Target: ethyl tert-butyl ether degradation protein EthD, from Halomonas.

Target sequence: MIEVLVLYANRDGMRFDDDYFLKKHVELAKRLLRPYGLNYMRITRGSDRMSPYHAVAHLGIDSLDSFKAAIDTIGSTLFEDIPRFTDVEPLIQVSQVVWEQRLS

Starting nanobody sequence: DVQLVESGGGLVQAGGSLRLSCAASGFTISKYGMYWGRQAPGKGREWVSGIKSDGGDTAYASSVKGRFTISRDNAKNTLYLQMNNLKPEDTALYYCARSDWTWLRFTLYWGQGTQVTVSS

Co-folded model of the target and the binder:
Amino acid sequence: MIEVLVLYANRDGMRFDDDYFLKKHVELAKRLLRPYGLNYMRITRGSDRMSPYHAVAHLGIDSLDSFKAAIDTIGSTLFEDIPRFTDVEPLIQVSQVVWEQRLS
Amino acid sequence: DVQLVESGGGLVQAGGSLRLSCAASGFTISKYGMYWGRQAPGKGREWVSGIKSDGGDTAYASSVKGRFTISRDNAKNTLYLQMNNLKPEDTALYYCARSDWTWLRFTLYWGQGTQVTVSS
């Protein structure tokens, strides 16, 4: 299991269309990534304007190989959508999940 | 070398029309996302319109929707922006851009721009 973080830095004067992002871009990403082993998707918004990131997408994907296949096949469609909602270049971190616990 | 050369700008009265061209060289425009942006005096560059590489899906900023039309001619390797019903607030330096992505990096490669001035 890998987790991909897509981080949109919070910057003064940036354009970020939250409505398009949640209603269009996230739905596009979900639809395009599902065949490549997308297991979960979580979107978080910075709690205020002092937060380092305006938004962070958290993607759980079966394997690095599945993610590489996705980028090779549908990556252009997904990346070309970014200017429609933001002028921020996202920082993308691909990581392995090494520990997890839900406490209830 | 990758180059984007905009043309077709000028002075036009409010309500008028202009067609901007962006001649591309060093790559095939049909393989890339293509975009128009603009920069008014004292403001940052804003996104105006885009056309995707896959099937040519288009989108527009709310301020120009219904007035501007993005298109491309793949045989001429040229991107267009048809601008109708121009307003003084459309006055800006207009740039075209190509998507520039590898693995996990996505940015835009911008041209040098063409000036559009709309008089009242």

Every structure and every effect on binding described here was computed, not measured in an experiment.

## Candidate 1: F106T

With F106T introduced into CDR3, the predicted verdict was severely impaired binding relative to the parent, here the starting design. Phe106 had rested against target Phe79, Glu80, Ile82 and Pro83. The candidate could not be placed reliably on the target, perhaps because a small, polar threonine could not cover this largely hydrophobic helical patch.

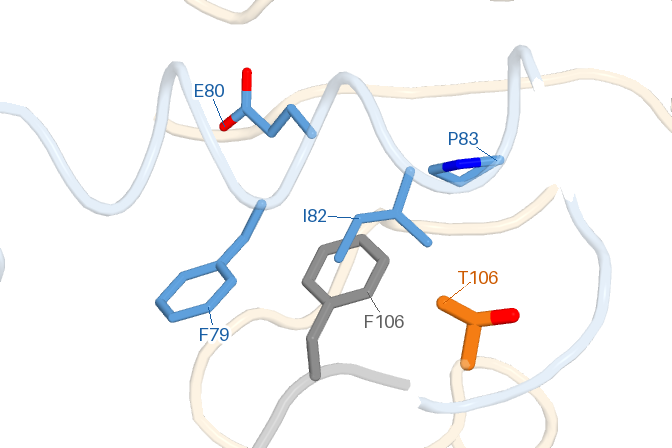
F106T overlaid on the parent's pose near target Phe79, Glu80, Ile82 and Pro83, with the old side chain gray, the new one orange and target residues blue. Each close-up shows one of several predicted models, with close polar atoms joined by dashes; the text goes by what most predictions agree on, which may be fewer bonds.

## Candidate 2: S53L

S53L in CDR2 was flagged for a large predicted loss of affinity. Ser53 had hydrogen-bonded to target Glu80 through both backbone and side chain. Leucine removed the hydroxyl and added nonpolar bulk beside a carboxylate, which may explain why no dependable complex emerged.

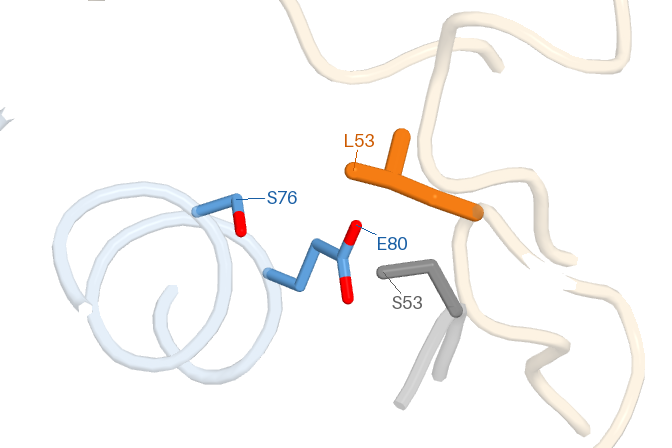
S53L beside target Ser76 and Glu80.

## Candidate 3: K52N

On evaluation, K52N in CDR2 was predicted to bind far more weakly than the parent. Lys52 had formed a salt bridge with target Asp81 and lain against Glu80, Asp81 and the like-charged Arg84. The new binding mode was uncertain, but a short, neutral asparagine presumably lacked the necessary reach and charge.

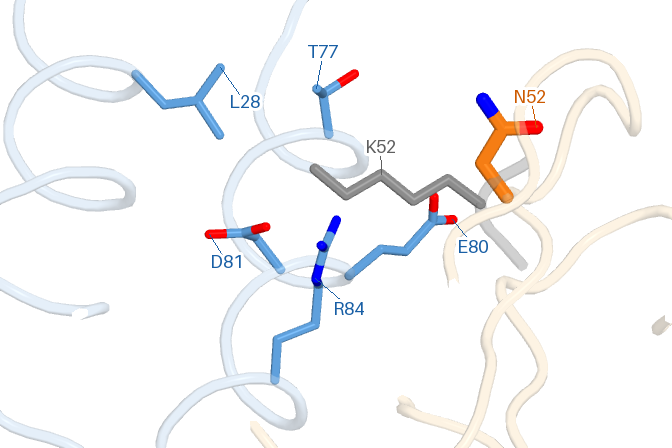
K52N with target Thr77, Glu80, Asp81 and Arg84.

## Candidate 4: K52D

The computed outcome of K52D was a large loss of binding. Aspartate replaced the salt-bridging lysine with a negative charge where target Glu80 and Asp81 could repel it. This remained an inference, as the model gave no trustworthy placement.

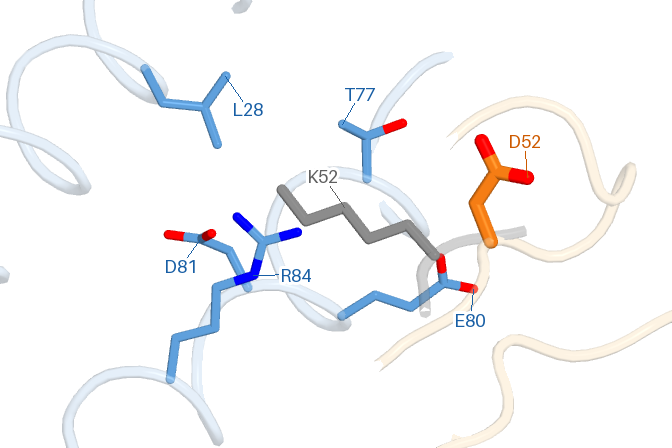
K52D near target Thr77, Glu80, Asp81 and Arg84.

## Candidate 5: G33R

The modelled effect of G33R in CDR1 was sharply reduced target engagement. The backbone of Gly33 had hydrogen-bonded to target Glu80, an approach that probably left little room for a side chain. Despite its complementary charge, arginine yielded no convincing complex.

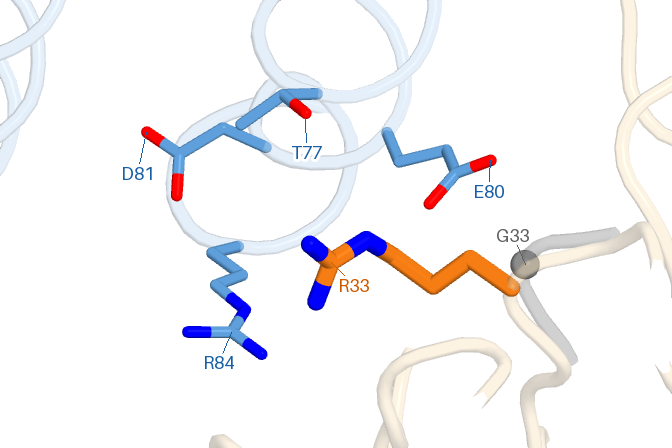
G33R superimposed on the parent's pose, with target Thr77, Glu80, Asp81 and Arg84.

## Candidate 6: S53Y

When S53Y was introduced, the predicted verdict was much poorer binding. Tyrosine kept a hydroxyl, but at the end of a large ring, probably too far out to reproduce serine's hydrogen bond with target Glu80. Its own contacts could not be assigned with confidence.

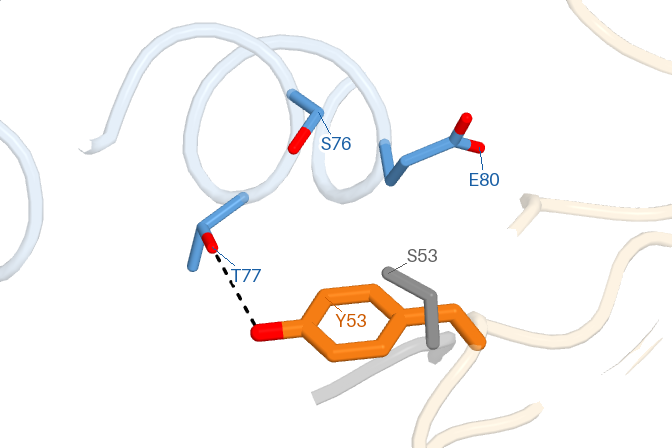
S53Y alongside target Ser76, Thr77 and Glu80.

## Candidate 7: Y35R and F106Y

Y35R in CDR1 and F106Y in CDR3 were jointly flagged for a steep drop in predicted affinity. Tyr35 had hydrogen-bonded to the backbone of target Glu80, and both original rings had leaned on target Pro83. Added charge and polarity may have disturbed this packing, but no reliable structure resulted, and the effect of F106Y was not isolated.

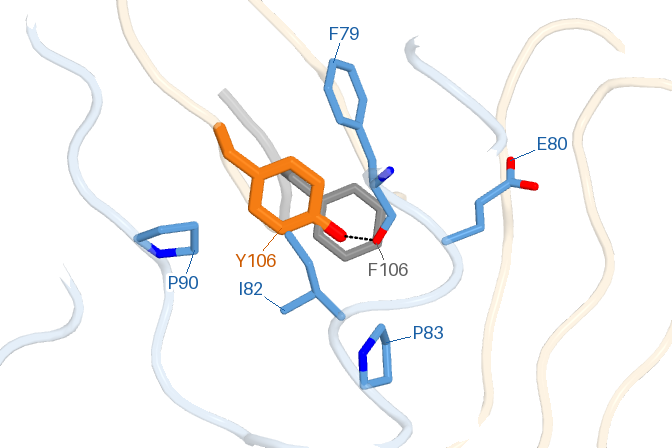
F106Y among target Phe79, Glu80, Ile82, Pro83 and Pro90.

## Candidate 8: Y35F

Y35F was evaluated and predicted to bind more weakly than the parent. Phenylalanine stayed against target Pro83 but lost the hydrogen bond to the Glu80 backbone, while binder Lys52 stopped packing against target Glu80 and Asp81. New CDR3 contacts with target Leu64, Pro90 and Val94 did not compensate, suggesting that the hydroxyl mattered.

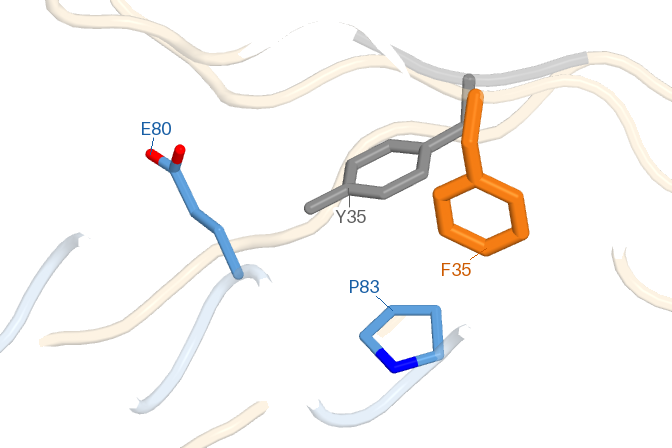
Y35F with target Glu80 and Pro83.

## Candidate 9: K52E

The outcome of K52E was a heavy loss of predicted binding. Glutamate offered more reach than aspartate, yet it could not replace the salt bridge to target Asp81 either, and the binding mode was unresolved. All three replacements of Lys52 pointed to a need for positive charge.

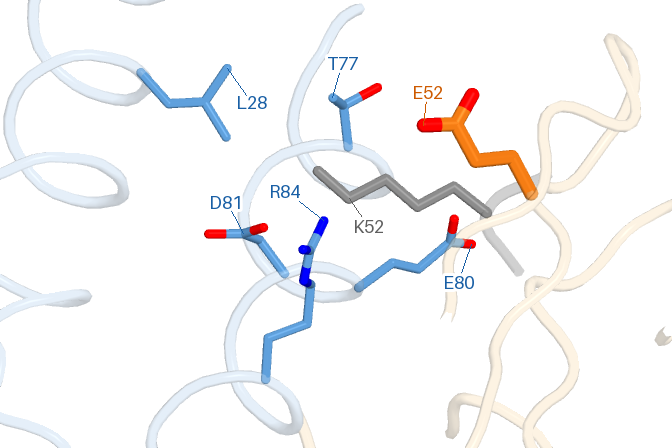
K52E beside target Thr77, Glu80, Asp81 and Arg84.

## Candidate 10: Y35R

The effect of Y35R alone was a large reduction in modelled target engagement. No credible complex formed, so this substitution was enough to account for candidate 7. The milder loss with phenylalanine suggested that a ring against target Pro83 was valuable even without the hydroxyl.

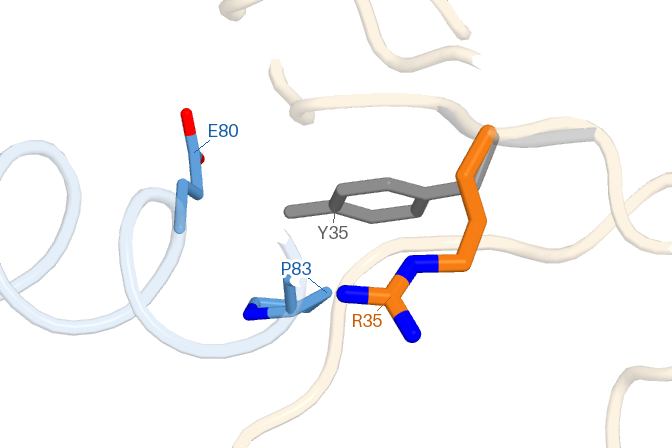
Y35R overlaid on the parent's pose, with target Glu80 and Pro83.

## Candidate 11: G33K and D57Q

With G33K and D57Q introduced, the computed verdict was greatly impaired binding. Asp57 in CDR2 had held target Arg84 through a salt bridge and a backbone hydrogen bond. Glutamine removed that negative charge, while lysine may have crowded Gly33's close approach to target Glu80. The placement was uncertain, and the two effects could not be separated.

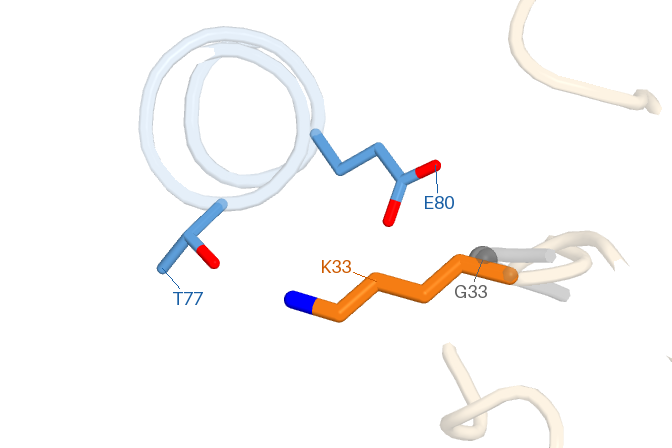
G33K near target Thr77 and Glu80.

## Candidate 12: T58Q

T58Q in CDR2 was flagged for a predicted affinity loss. Both threonine and glutamine only grazed target Arg84, so direct contacts did not explain it. Binder Asp54 lost its hydrogen bond to target Thr77 and its proximity to Glu80, hinting at a shift in the loop.

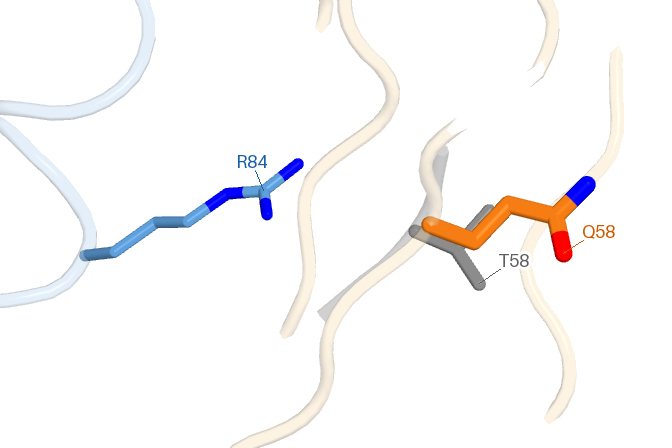
T58Q with target Arg84.

## Candidate 13: R105Y

On evaluation, R105Y in CDR3 was predicted to bind more strongly than the parent. Arginine's salt bridge with target Glu89 disappeared, and tyrosine merely brushed target Phe79 and Ile92, so the benefit was probably indirect.

Binder Trp103 gained packing against target Leu64 and Val94, and binder Lys52 gained a hydrogen bond to the backbone of target Thr77. In exchange, binder Leu104 left target Phe67 and Ile92, and binder Phe106 left target Glu80. This candidate became the parent.

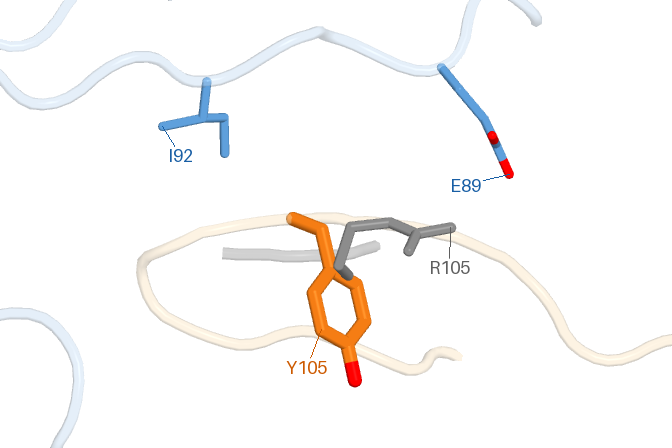
R105Y with target Glu89 and Ile92.

## Candidate 14: Y32N and T102V

The modelled outcome of Y32N in CDR1 with T102V in CDR3 was a loss of binding. Position 32 stayed in marginal contact with target Glu80, while Val102 gave up threonine's faint contact with target Ile71 and Phe79. The contacts just gained by binder Lys52 and Trp103 vanished, and Leu104 returned to target Phe67 and Ile92. That reversal may explain the loss, though neither substitution was tested alone.

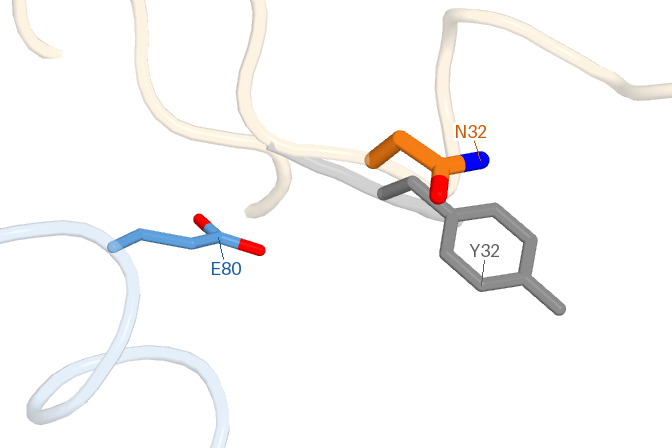
Y32N beside target Glu80.

## Candidate 15: W103Y

The predicted effect of W103Y in CDR3 was improved target engagement. Tyrosine kept tryptophan's contacts with Leu64, Phe67, Lys68 and Ile71 on a target helix, but not with Val94 on a strand. The smaller ring may have fitted more comfortably, although no new contact explained the gain. W103Y was carried forward with R105Y.

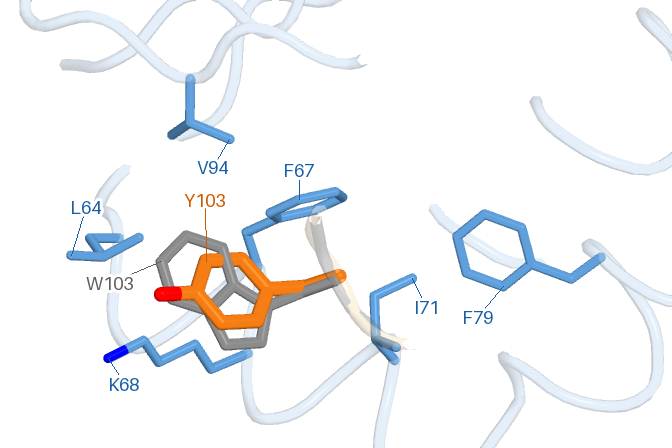
W103Y among target Leu64, Phe67, Lys68, Ile71, Phe79 and Val94.

## Candidate 16: D54K and G55D

When D54K and G55D were introduced into CDR2, the predicted verdict was improved binding. Asp54 had hydrogen-bonded to target Thr77, whereas Lys54 reached the backbone of target Thr73. Asp55 made no lasting contact, and binder Tyr103 picked up target Val94. Lysine may have suited the acidic surroundings of target Glu80 better, but neither substitution could be credited alone. Both joined the parent.

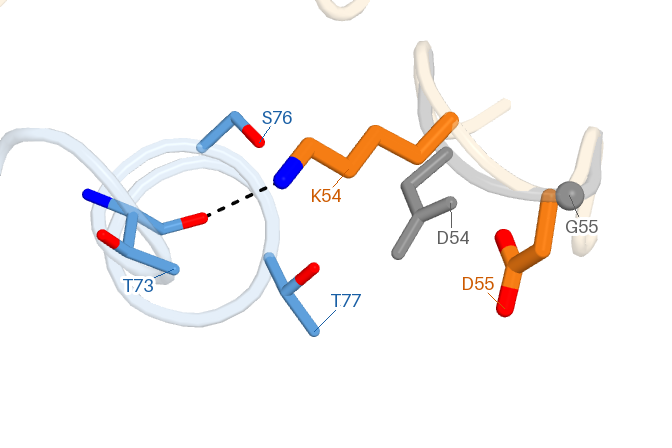
D54K and G55D with target Thr73, Ser76 and Thr77.

## Candidate 17: G33R and Y103W

G33R with Y103W was flagged for a large loss of computed affinity. Gly33 had bonded to target Glu80, and Tyr103 had covered target Phe67, Lys68, Ile71 and Val94. The candidate could not be positioned reliably. Tryptophan had been accommodated before, whereas G33R had been damaging alone, making arginine the likelier cause.

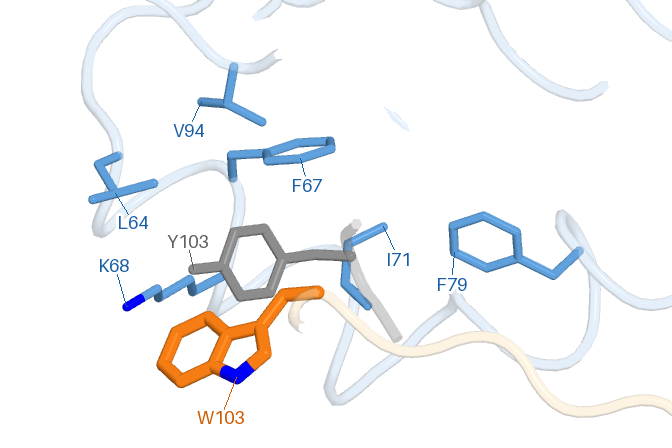
Y103W superimposed on the parent's pose, with target Leu64, Phe67, Lys68, Ile71, Phe79 and Val94.

## Candidate 18: G33D and Y103F

Evaluated together, G33D and Y103F were predicted to bind far more weakly than the parent. No dependable structure emerged. Phenylalanine kept a ring for the patch around target Phe67, while aspartate added bulk and like charge near target Glu80. G33D was thus the more plausible cause, though it was not isolated.

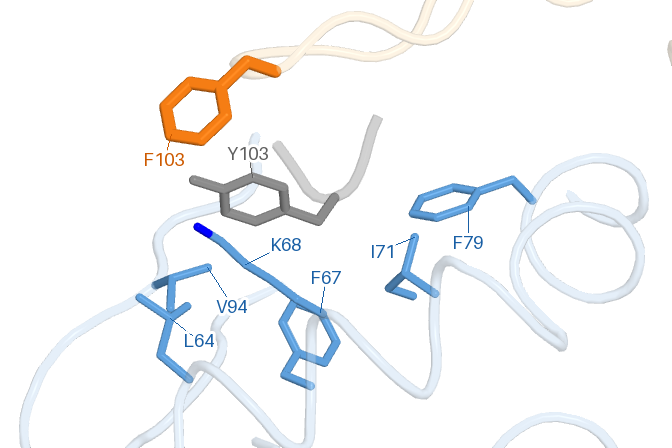
Y103F overlaid on the parent's pose, with target Leu64, Phe67, Lys68, Ile71, Phe79 and Val94.

## Candidate 19: W101Y

The outcome of W101Y in CDR3 was a loss of predicted binding. Tyrosine retained tryptophan's contacts with target Ile71, Gly75, Ser76 and Phe79, adding contact with Glu80 and a hydrogen bond to the Ser76 backbone. Binder Tyr103 traded target Val94 for Leu64. These contacts did not explain the loss, though tryptophan's broader ring may have buried more surface. The parent kept Trp101.

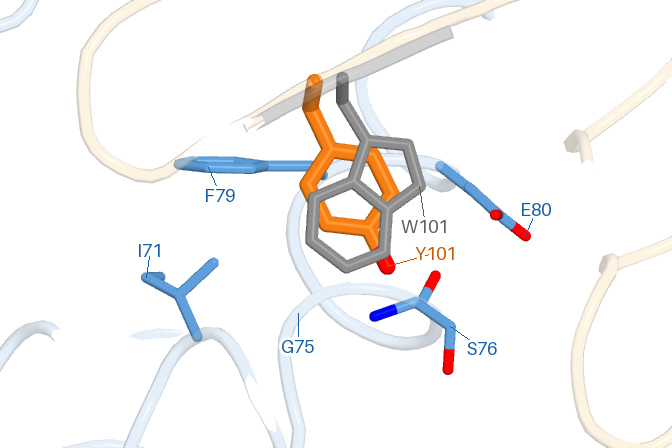
W101Y with target Ile71, Gly75, Ser76, Phe79 and Glu80.

## Resulting design

Candidate 16, carrying D54K, G55D, W103Y and R105Y, was the best overall. Its interface was modelled with confidence, and its predicted binding was far better than that of the starting design.

Final sequence: DVQLVESGGGLVQAGGSLRLSCAASGFTISKYGMYWGRQAPGKGREWVSGIKSKDGDTAYASSVKGRFTISRDNAKNTLYLQMNNLKPEDTALYYCARSDWTYLYFTLYWGQGTQVTVSS

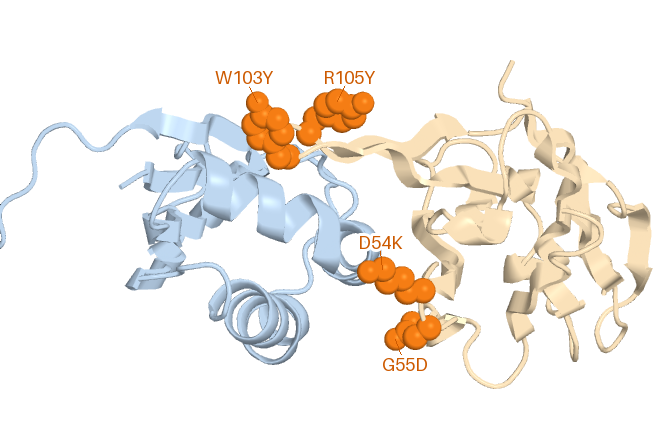
The whole final complex, with the target pale blue, the binder pale orange and side chains that differ from the start as orange spheres.

## What the predictions favored

The predictions favored a close polar fit around target Glu80 and Asp81. On the binder, this meant glycine at 33, a small hydroxyl side chain at Ser53, a long positive one at Lys52, and both ring and hydroxyl at Tyr35. Binder Asp57 paired with target Arg84, and Lys54 and Asp55 were favored as a pair.

In CDR3, aromatic rings covered the hydrophobic surfaces: Phe106 on target Phe79, Ile82 and Pro83, Trp101 on target Ile71 and Phe79, and Tyr103 around target Phe67. Tryptophan outranked tyrosine at 101, but the order reversed at 103. At 105, tyrosine was preferred even at the cost of a salt bridge.

The changes to avoid on the binder were charged side chains at 33, bulk at 53, loss of the positive charge at 52, loss of the ring at 35 or 106 and, less severely, phenylalanine at 35 or glutamine at 58.